Client: How does an antibody grip a surface where greasy side chains lie beside charged ones that are costly to pull out of water? My target is a CMP/dCMP-type deaminase domain-containing protein from Streptomycetaceae.

Target sequence: MFDNQLPPGVGAALQRPGREPMTAVSAHTTLVDLHPAVTALLDRTEPAMRSVFHGRCPDAVLLSEVAVEAEASLAAEGVHDPDHEAVLDRMRHLLRGAALAAILLREPNDPAHERPIPPCSSCAPALADLGVTILEVPAS

Starting antibody Fv: VH: QVQLVQSGAEVKKPGASVKVSCKAFGYSFLKYLIHWVRQAPGQGLEWVGWIAPLLGQTRYAQKFQGRVTMTRDTSISTAYMELSRLRSDDTAVYYCARNGSFRHKQLDSWGQGTMVTVSS VL: DIQMTQSPSSVSASVGDRVTIACQASQYIDNYLNWYQQRPGKAPQLLIYAASRLQSGVPSRFSGSGSGTDFTLTINSLQPEDFATYYCQQSYSLPRTFGGGTKLEIK

Here is the predicted structure of the unmutated complex.
């Protein structure tokens, strides 16, 4: 199952209580360099169920940023070189109350432009495991 | 290279509104927050608020709440700040600035500024 | 709101001098402290972020230090183009707040 087209444009925003939102847009031409704990989490999805854009979604980029924060948080507590599950557990704490919204990015006159979309089949289980709520309605 | 280009100077009377634009070049407009910061003549810098261009989320400093509206047009990579019910103490240069990273939140690129003069 | 106190408010120095500018936060801000340079009639420009990290393209004579509440910007071997006002700014919480500025005048 191969998609020989670039991924459709997708933007995602992750909101945590009391914080500025984090945003990412899809990586169209190259794999994103994700935190290894996030890669491991995404890879728990069976290969046959994975999105054709596995590891390239803006959701994964946002989760990778939180994983970096989690690792730094653990280091500040004296935990160095944490295993992946330790990073993921810290991420679940940092993501308490978090919500994610995603939209299509098309040409400005396209009716699909900025339409809400769900997470891909690779990211949806990872977001659920981390306790992130999916919002279906964008702010505007 | 990252560049923010703002609209030209404005002269307004008290009670009017002003809308300042900030057009982004050289980066993915949707990925970065835009902050608005003002500077009254001879004074320091004051944060007005931010907009997240992707979904249009905003946050305003309390003193501007109810008078400021920040919007964007993603088709032309442009952010806007509208300030209503202008008073003479709103006379300032208004800057837009890009939020450089989620971790450090530095304002790593600034527009050239827009002078707004409010006089009767 | 987090108050940012800069000192001194102005300083006169000669080319080649070492200048130090202090910034104090009214509460803990970790390393979420940025420094900006504003030349007369120009927009501010980022010099230092995360208290001590030099922005790309900024000369190495600029350096920053500190964490928590007390921070310092240092300019080694002052140059004529360093005539400007310098602002610290915390990015720990909203609202973002700036120091009152330090005007550097070259003798």
């Amino acid at each position: 199952m191969f998609d020989n087209q670039l991924p459709p444009g997708v933007g995602a925003a992750l909101q945590r209580p009391g914080r500025e939102p984090m945003t990412a847009v899809s990586a169209h031409t190259t794999l994103v360099d994700l935190h290894p704990a996030v890669t491991a989490l995404l890879d728990r999805t069976e290969p046959a169920m994975r999105s054709v854009f596995h590891g390239r979604c803006p959701d994964a980029v946002l989760l990778s940023e939180v994983a970096v924060e989690a690792e730094a948080s653990l280091a500040a507590e004296g935990v160095h070189d944490p295993d992946h599950e330790a990073v993921l557990d810290r991420m679940r704490h940092l993501l308490r109350g978090a919500a994610l919204a995603a939209i299509l990015l098309r040409e400005p006159n396209d009716p699909a432009h900025e339409r809400p979309i769900p997470p891909c089949s690779s990211c949806a289980p990872a977001l659920a495991d981390l306790g992130v709520t999916i919002l279906e309605v964008p702010a505007s | 290279q990252v560049q923010l280009v703002q609209s030209g100077a404005e002269v307004k009377k008290p009670g009017a509104s002003v809308k300042v634009s900030c057009k982004a070049f050289g980066y993915s407009f949707l990925k970065y927050l835009i902050h608005w910061v003002r500077q009254a003549p001879g004074q320091g810098l004051e944060w007005v608020g931010w907009i997240a261009p992707l979904l249009g989320q905003t946050r305003y400093a309390q003193k501007f709440q109810g008078r400021v509206t920040m919007t964007r047009d993603t088709s032309i990579s442009t952010a806007y700040m509208e300030l209503s019910r202008l008073r003479s103490d709103d006379t300032a240069v208004y800057y837009c600035a890009r939020n450089g990273s989620f971790r450090h939140k530095q304002l790593d690129s600034w527009g050239q500024g827009t002078m707004v003069t409010v006089s009767s | 709101d987090i108050q940012m106190t800069q000192s001194p408010s102005s300083v006169s120095a000669s080319v080649g001098d070492r200048v130090t500018i202090a910034c104090q936060a009214s509460q803990y801000i970790d390393n979420y402290l940025n420094w900006y340079q504003q030349r007369p009639g120009k927009a501010p420009q980022l010099l230092i972020y995360a208290a001590s990290r030099l922005q790309s393209g900024v000369p190495s004579r600029f350096s920053g230090s500190g964490s928590g509440t007390d921070f310092t910007l240092t300019i080694n071997s002052l140059q004529p183009e360093d005539f400007a006002t310098y602002y610290c700014q915390q990015s720990y919480s909203l609202p973002r707040t700036f120091g009152g500025g330090t005007k550097l005048e070259i003798k």

Consultant: It has to cover the nonpolar parts while giving buried charges partners. All the structures and binding changes here are computed predictions, not observations. Antibody residues carry HC or LC for heavy or light chain, unprefixed residues are the target's, and numbering is sequential along each chain.

Initially, HC L54 and HC L55 cover strand residues A13 and I103. The loop residue E20 pairs with HC K105 and LC R96, while HC R103 reaches E65 and V68 on a helix.

Client: Would you expect HC F102I to help this binder engage the target?

Consultant: No, it should hinder engagement severely. The CDR-H3 phenylalanine rests against M22 and T23, and with isoleucine no reliable binding arrangement emerges. A side chain that branches next to the backbone may fit poorly here.

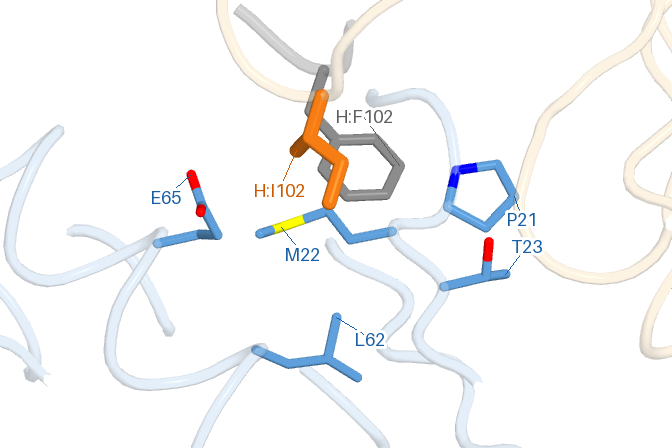
HC F102I near P21, M22 and T23, with the old side chain gray, the new one orange and target residues blue. Dashes in these pictures mark polar contacts in a single prediction; the discussion ignores those that don't recur across predictions.

Client: Up, down, or flat: binding after HC L54S/L55Y?

Consultant: Far down, by prediction. Both CDR-H2 leucines cover A13 and I103, and HC L54 also meets G11, A12 and T23. The variant cannot be placed with confidence. Serine may leave nonpolar surface uncovered, or tyrosine may crowd it, but this round cannot separate the two.

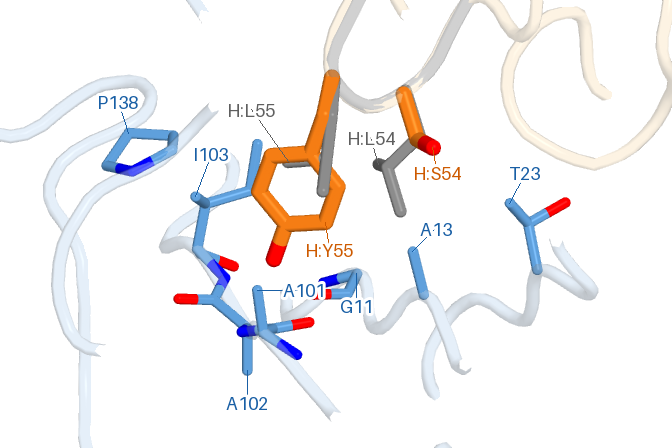
HC L54S/L55Y laid onto the parent's pose, beside G11, A13, T23 and I103.

Client: Is HC K31W a gain-of-affinity mutation?

Consultant: No, it sharply reduces predicted affinity. The CDR-H1 lysine lies against V25 and makes a backbone hydrogen bond to T23. Tryptophan leaves the pose uncertain, perhaps because its rigid rings need more room than this strand allows.

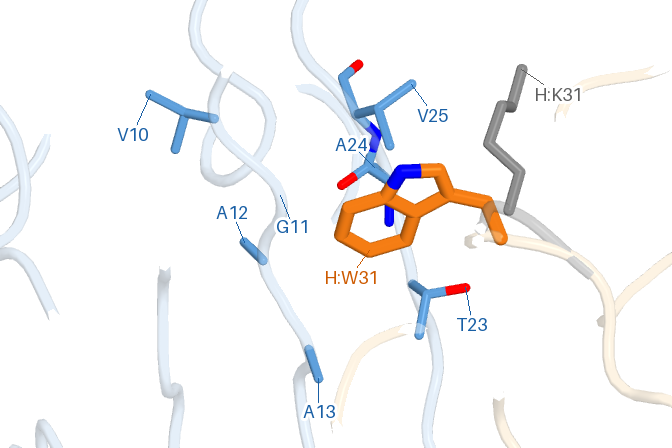
HC K31W overlaid on the parent's pose, near T23, A24 and V25.

Client: Should HC H35Y help the antibody engage?

Consultant: Yes, it is predicted to help. This CDR-H1 histidine only grazes E20, whereas tyrosine packs against it and forms a hydrogen bond. The extra reach probably brings a hydroxyl donor to a carboxylate partly shielded from water. Elsewhere, HC L30 gains contact with V25, and HC T74 loses its hydrogen bond to E114. This variant becomes the parent sequence.

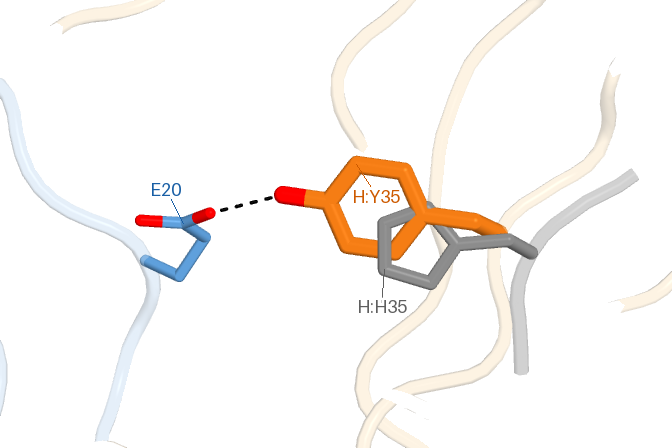
HC H35Y beside target residue E20.

Client: Does binding go up, down, or stay flat with HC R103Y?

Consultant: Steeply down, in the prediction. In the current parent sequence, this CDR-H3 arginine leans on V68, and the tyrosine variant has no dependable pose. A flexible, positive side chain may suit this acidic helix better than a neutral ring.

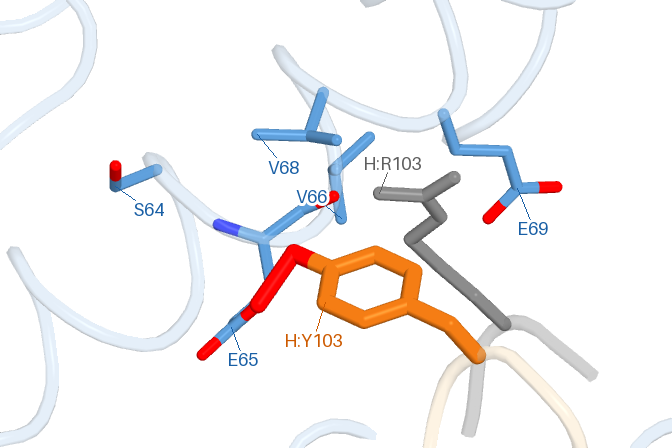
HC R103Y with target residues E65, V68 and E69.

Client: Does the pair HC R103W/LC L94Y gain affinity?

Consultant: No, computed affinity falls a long way. Beforehand, HC R103 touches V68, and LC L94 in CDR-L3 lies against R19 and E20. Afterward, the complex is too uncertain to assign contacts. Either aromatic replacement could be a poor fit.

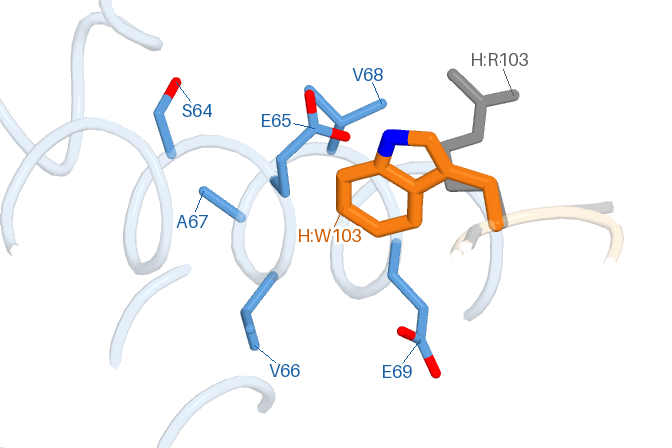
HC R103W superimposed on the parent's pose, near E65, V68 and E69.

Client: Would you expect HC Y35R to aid engagement?

Consultant: No, it should be a major hindrance. Arginine trades tyrosine's hydrogen bond and packing for a salt bridge to E20, but the pose shifts and HC L30 loses its contacts with T23 and V25. A like-charge approach between HC K105 and R19 also disappears, evidently without compensating. Accommodating arginine seems to cost more than the charge pair returns, so tyrosine stays.

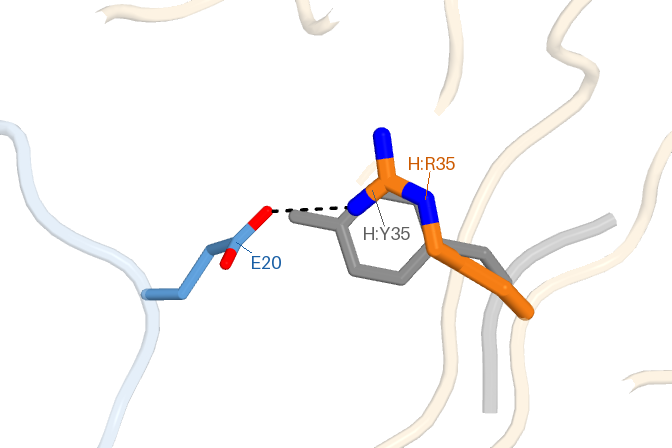
HC Y35R next to target residue E20.

Client: Up, down, or flat after HC N99F?

Consultant: Up, as modelled. The CDR-H3 asparagine has no lasting contact with the target, while phenylalanine settles against E20. Glutamate has a hydrocarbon stem as well as a charged tip, which may explain why a nonpolar neighbor suits it. Although HC L30 gives up its backbone hydrogen bond to T23 and its contact with V25, the mutation joins the parent sequence.

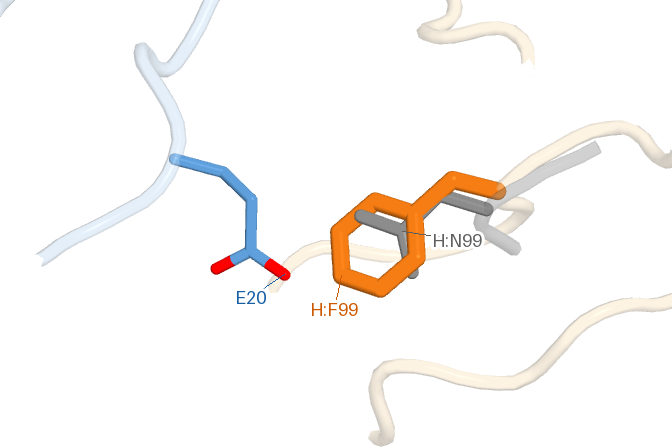
HC N99F alongside target residue E20.

Client: Is HC A52E/LC Y92D a gain-of-affinity combination?

Consultant: Yes, predicted affinity improves. In CDR-H2, alanine just brushes P21, whereas the longer glutamate lies against P21 and T23. HC L30 recovers its contacts with T23 and V25, HC L54 adds L105, and HC F102 leaves T23. In CDR-L3, neither LC Y92 nor LC D92 touches the target consistently. Better filling around P21 is plausible, but neither mutation is tested alone. Both are carried forward.

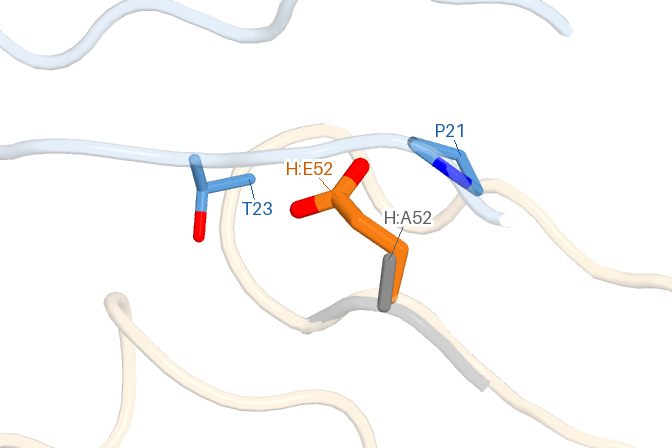
HC A52E with target residues P21 and T23.

Client: Would HC K31E help this new parent sequence engage?

Consultant: No, modelled engagement seems unaffected. Glutamate keeps the V25 contact, adds A24, and exchanges the backbone hydrogen bond to T23 for a bond to the backbone of V25. HC F102 also picks up E65. These changes may balance out, and a positive charge appears unnecessary here. The parent sequence keeps lysine.

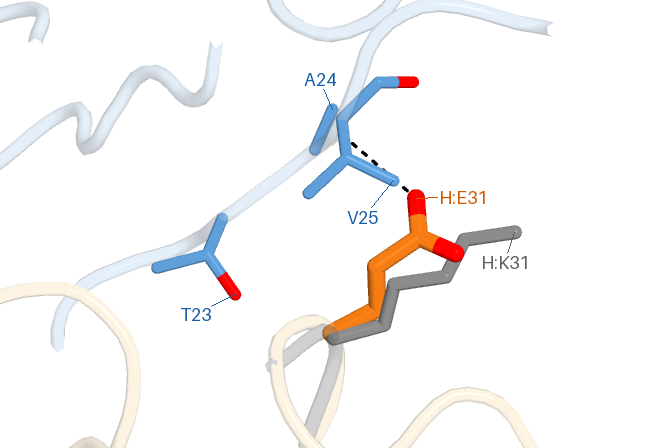
HC K31E near target residues T23, A24 and V25.

Client: Is binding up, down, or flat with HC Q57W?

Consultant: Essentially flat, by prediction. The CDR-H2 glutamine touches Q15 and P21 and hydrogen-bonds to Q15. Tryptophan loses that bond while spreading onto A13, A101 and L135. The broader coverage may only repay the lost polar interaction, and the mutation is not kept.

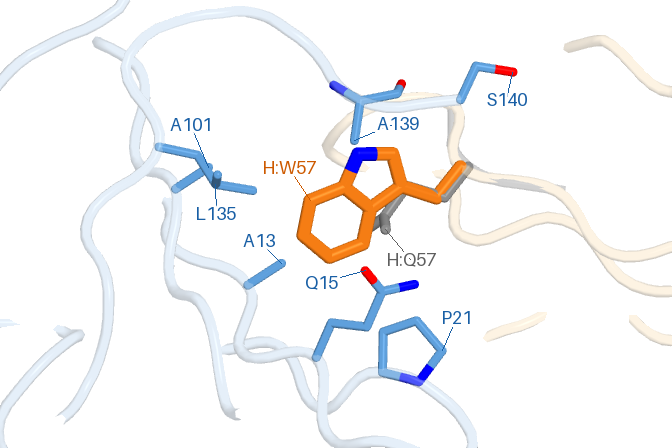
HC Q57W among A13, Q15, P21, A101 and L135.

Client: Does HC L55H raise affinity?

Consultant: No, it greatly lowers expected affinity. Leucine sits on A13 and I103, and histidine yields no trustworthy pose. A polar ring probably matches these hydrocarbon side chains badly. That agrees with the earlier round involving tyrosine here, and this time the position is tested alone.

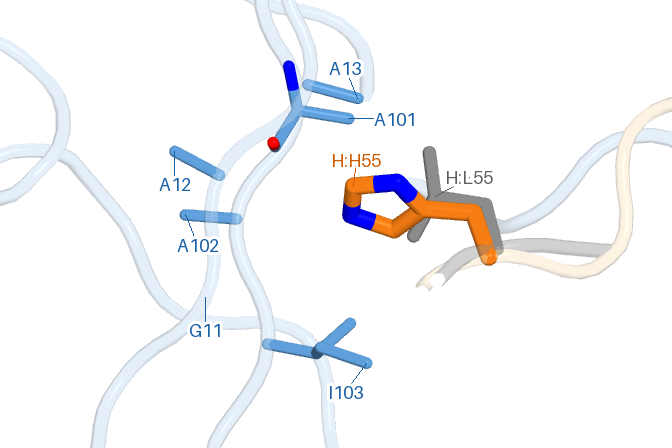
HC L55H placed on the parent's pose, near A13, A101 and I103.

Client: Would you expect better engagement from HC F102S?

Consultant: No, predicted engagement is about the same. Phenylalanine now touches P21 and M22. Serine retains only M22, and the salt bridge from HC R103 to E65 is lost. The ring thus looks dispensable in this parent sequence, and isoleucine's earlier penalty may reflect its shape or the different background. Serine is not adopted.

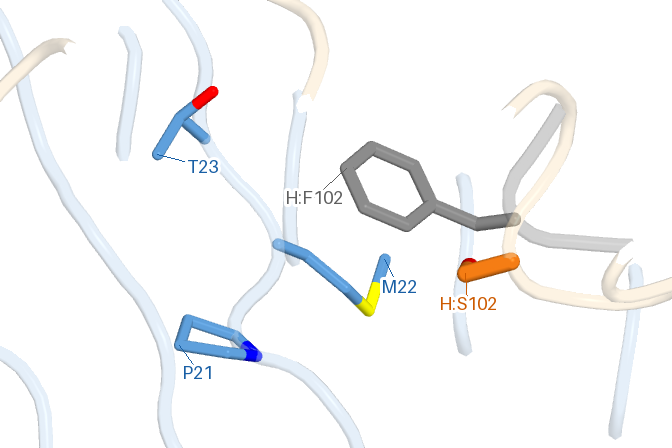
HC F102S beside P21, M22 and T23.

Client: And LC R96K: up, down, or flat?

Consultant: Flat, as computed. At this CDR-L3 position, arginine and lysine both form a salt bridge with E20, suggesting that either positive group serves. The parent sequence retains arginine.

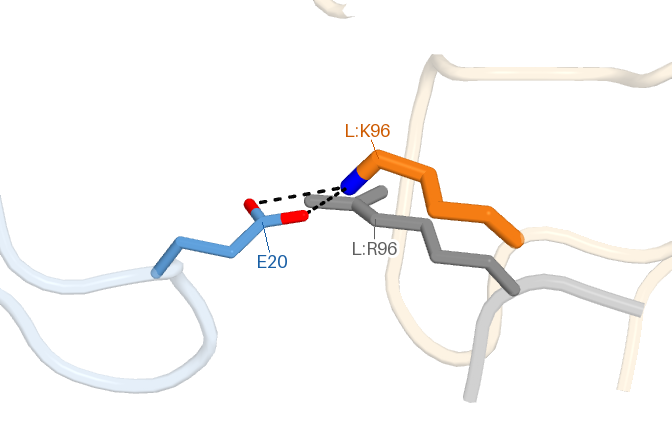
LC R96K with target residue E20.

Client: Is HC R103Y a gain-of-affinity mutation in the present parent sequence?

Consultant: No, it reduces predicted affinity here too, though less drastically. Arginine pairs with E65 and touches V68, while tyrosine lies against V68 and E69 without the salt bridge. Losing a positive charge beside an acidic helix probably hurts. The bridge alone is unlikely to explain it, since HC F102S loses it without a clear penalty.

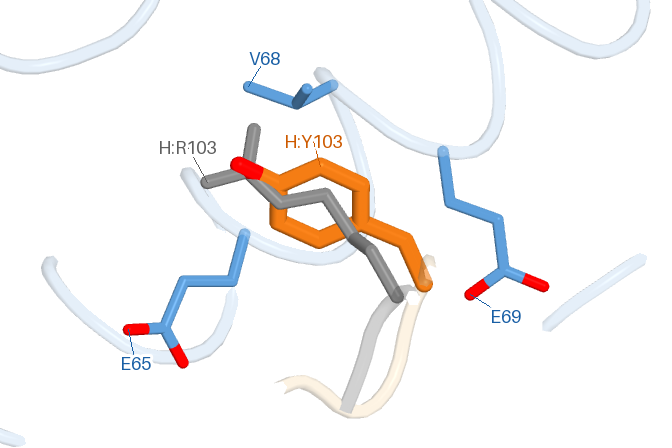
HC R103Y beside E65, V68 and E69.

Client: Should HC K31N help the binder engage?

Consultant: No, it is expected to hinder engagement. Asparagine keeps the backbone hydrogen bond to T23 and adds bonds to H28 and the backbone of V25. Its packing moves from V25 to H28, and HC F102 gains contact with E65. These contacts do not readily explain the decline, so extra hydrogen bonds are no guarantee of a gain.

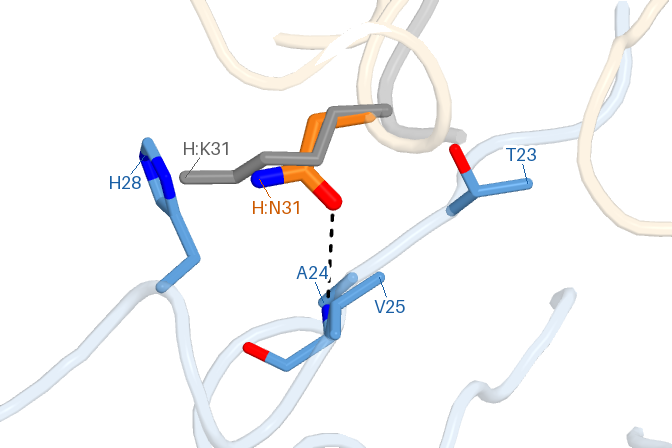
HC K31N near T23, A24, V25 and H28.

Client: Which design comes out best overall?

Consultant: The one carrying HC H35Y/A52E/N99F and LC Y92D. It is predicted to bind far better than the starting antibody, and its interface is modelled with confidence.

Final sequence: VH: QVQLVQSGAEVKKPGASVKVSCKAFGYSFLKYLIYWVRQAPGQGLEWVGWIEPLLGQTRYAQKFQGRVTMTRDTSISTAYMELSRLRSDDTAVYYCARFGSFRHKQLDSWGQGTMVTVSS VL: DIQMTQSPSSVSASVGDRVTIACQASQYIDNYLNWYQQRPGKAPQLLIYAASRLQSGVPSRFSGSGSGTDFTLTINSLQPEDFATYYCQQSDSLPRTFGGGTKLEIK

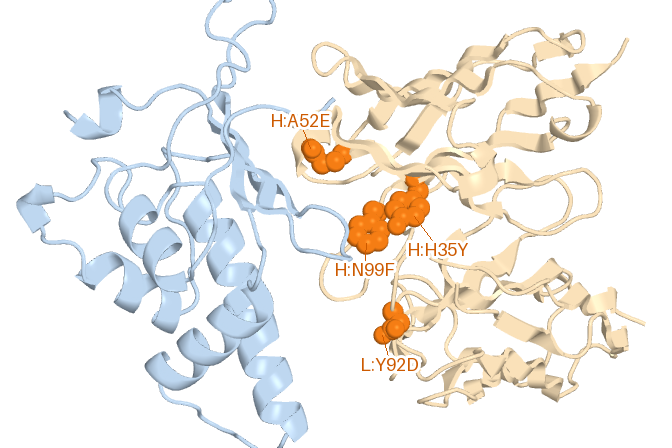
The whole final complex, with the target pale blue, the binder pale orange and side chains that differ from the start as orange spheres.

Client: So what does this target want from a binder?

Consultant: The predictions favor a close fit around the loop bearing E20 and P21. E20 takes a hydrogen bond from HC Y35, a positive partner in LC R96, where lysine also serves, and nonpolar packing from HC F99, HC L33, HC W50 and LC L94. HC E52 reaches P21 and T23, though its benefit cannot be separated from that of LC D92.

On the strands, they favor keeping the aliphatic HC L54 and HC L55 over A13 and I103, with HC L30 and HC K31 making backbone hydrogen bonds to T23. Glutamate can replace HC K31, but tryptophan and asparagine fare worse. Beside E65 and V68 on the helix, they prefer the long, positive HC R103.

They argue against polar rings replacing HC L55, aromatics replacing HC R103, isoleucine replacing HC F102 and arginine replacing HC Y35. A new salt bridge or a wider footprint is not enough in itself: the predicted gains all come in rounds where a side chain with little or no contact is extended to meet E20 or P21.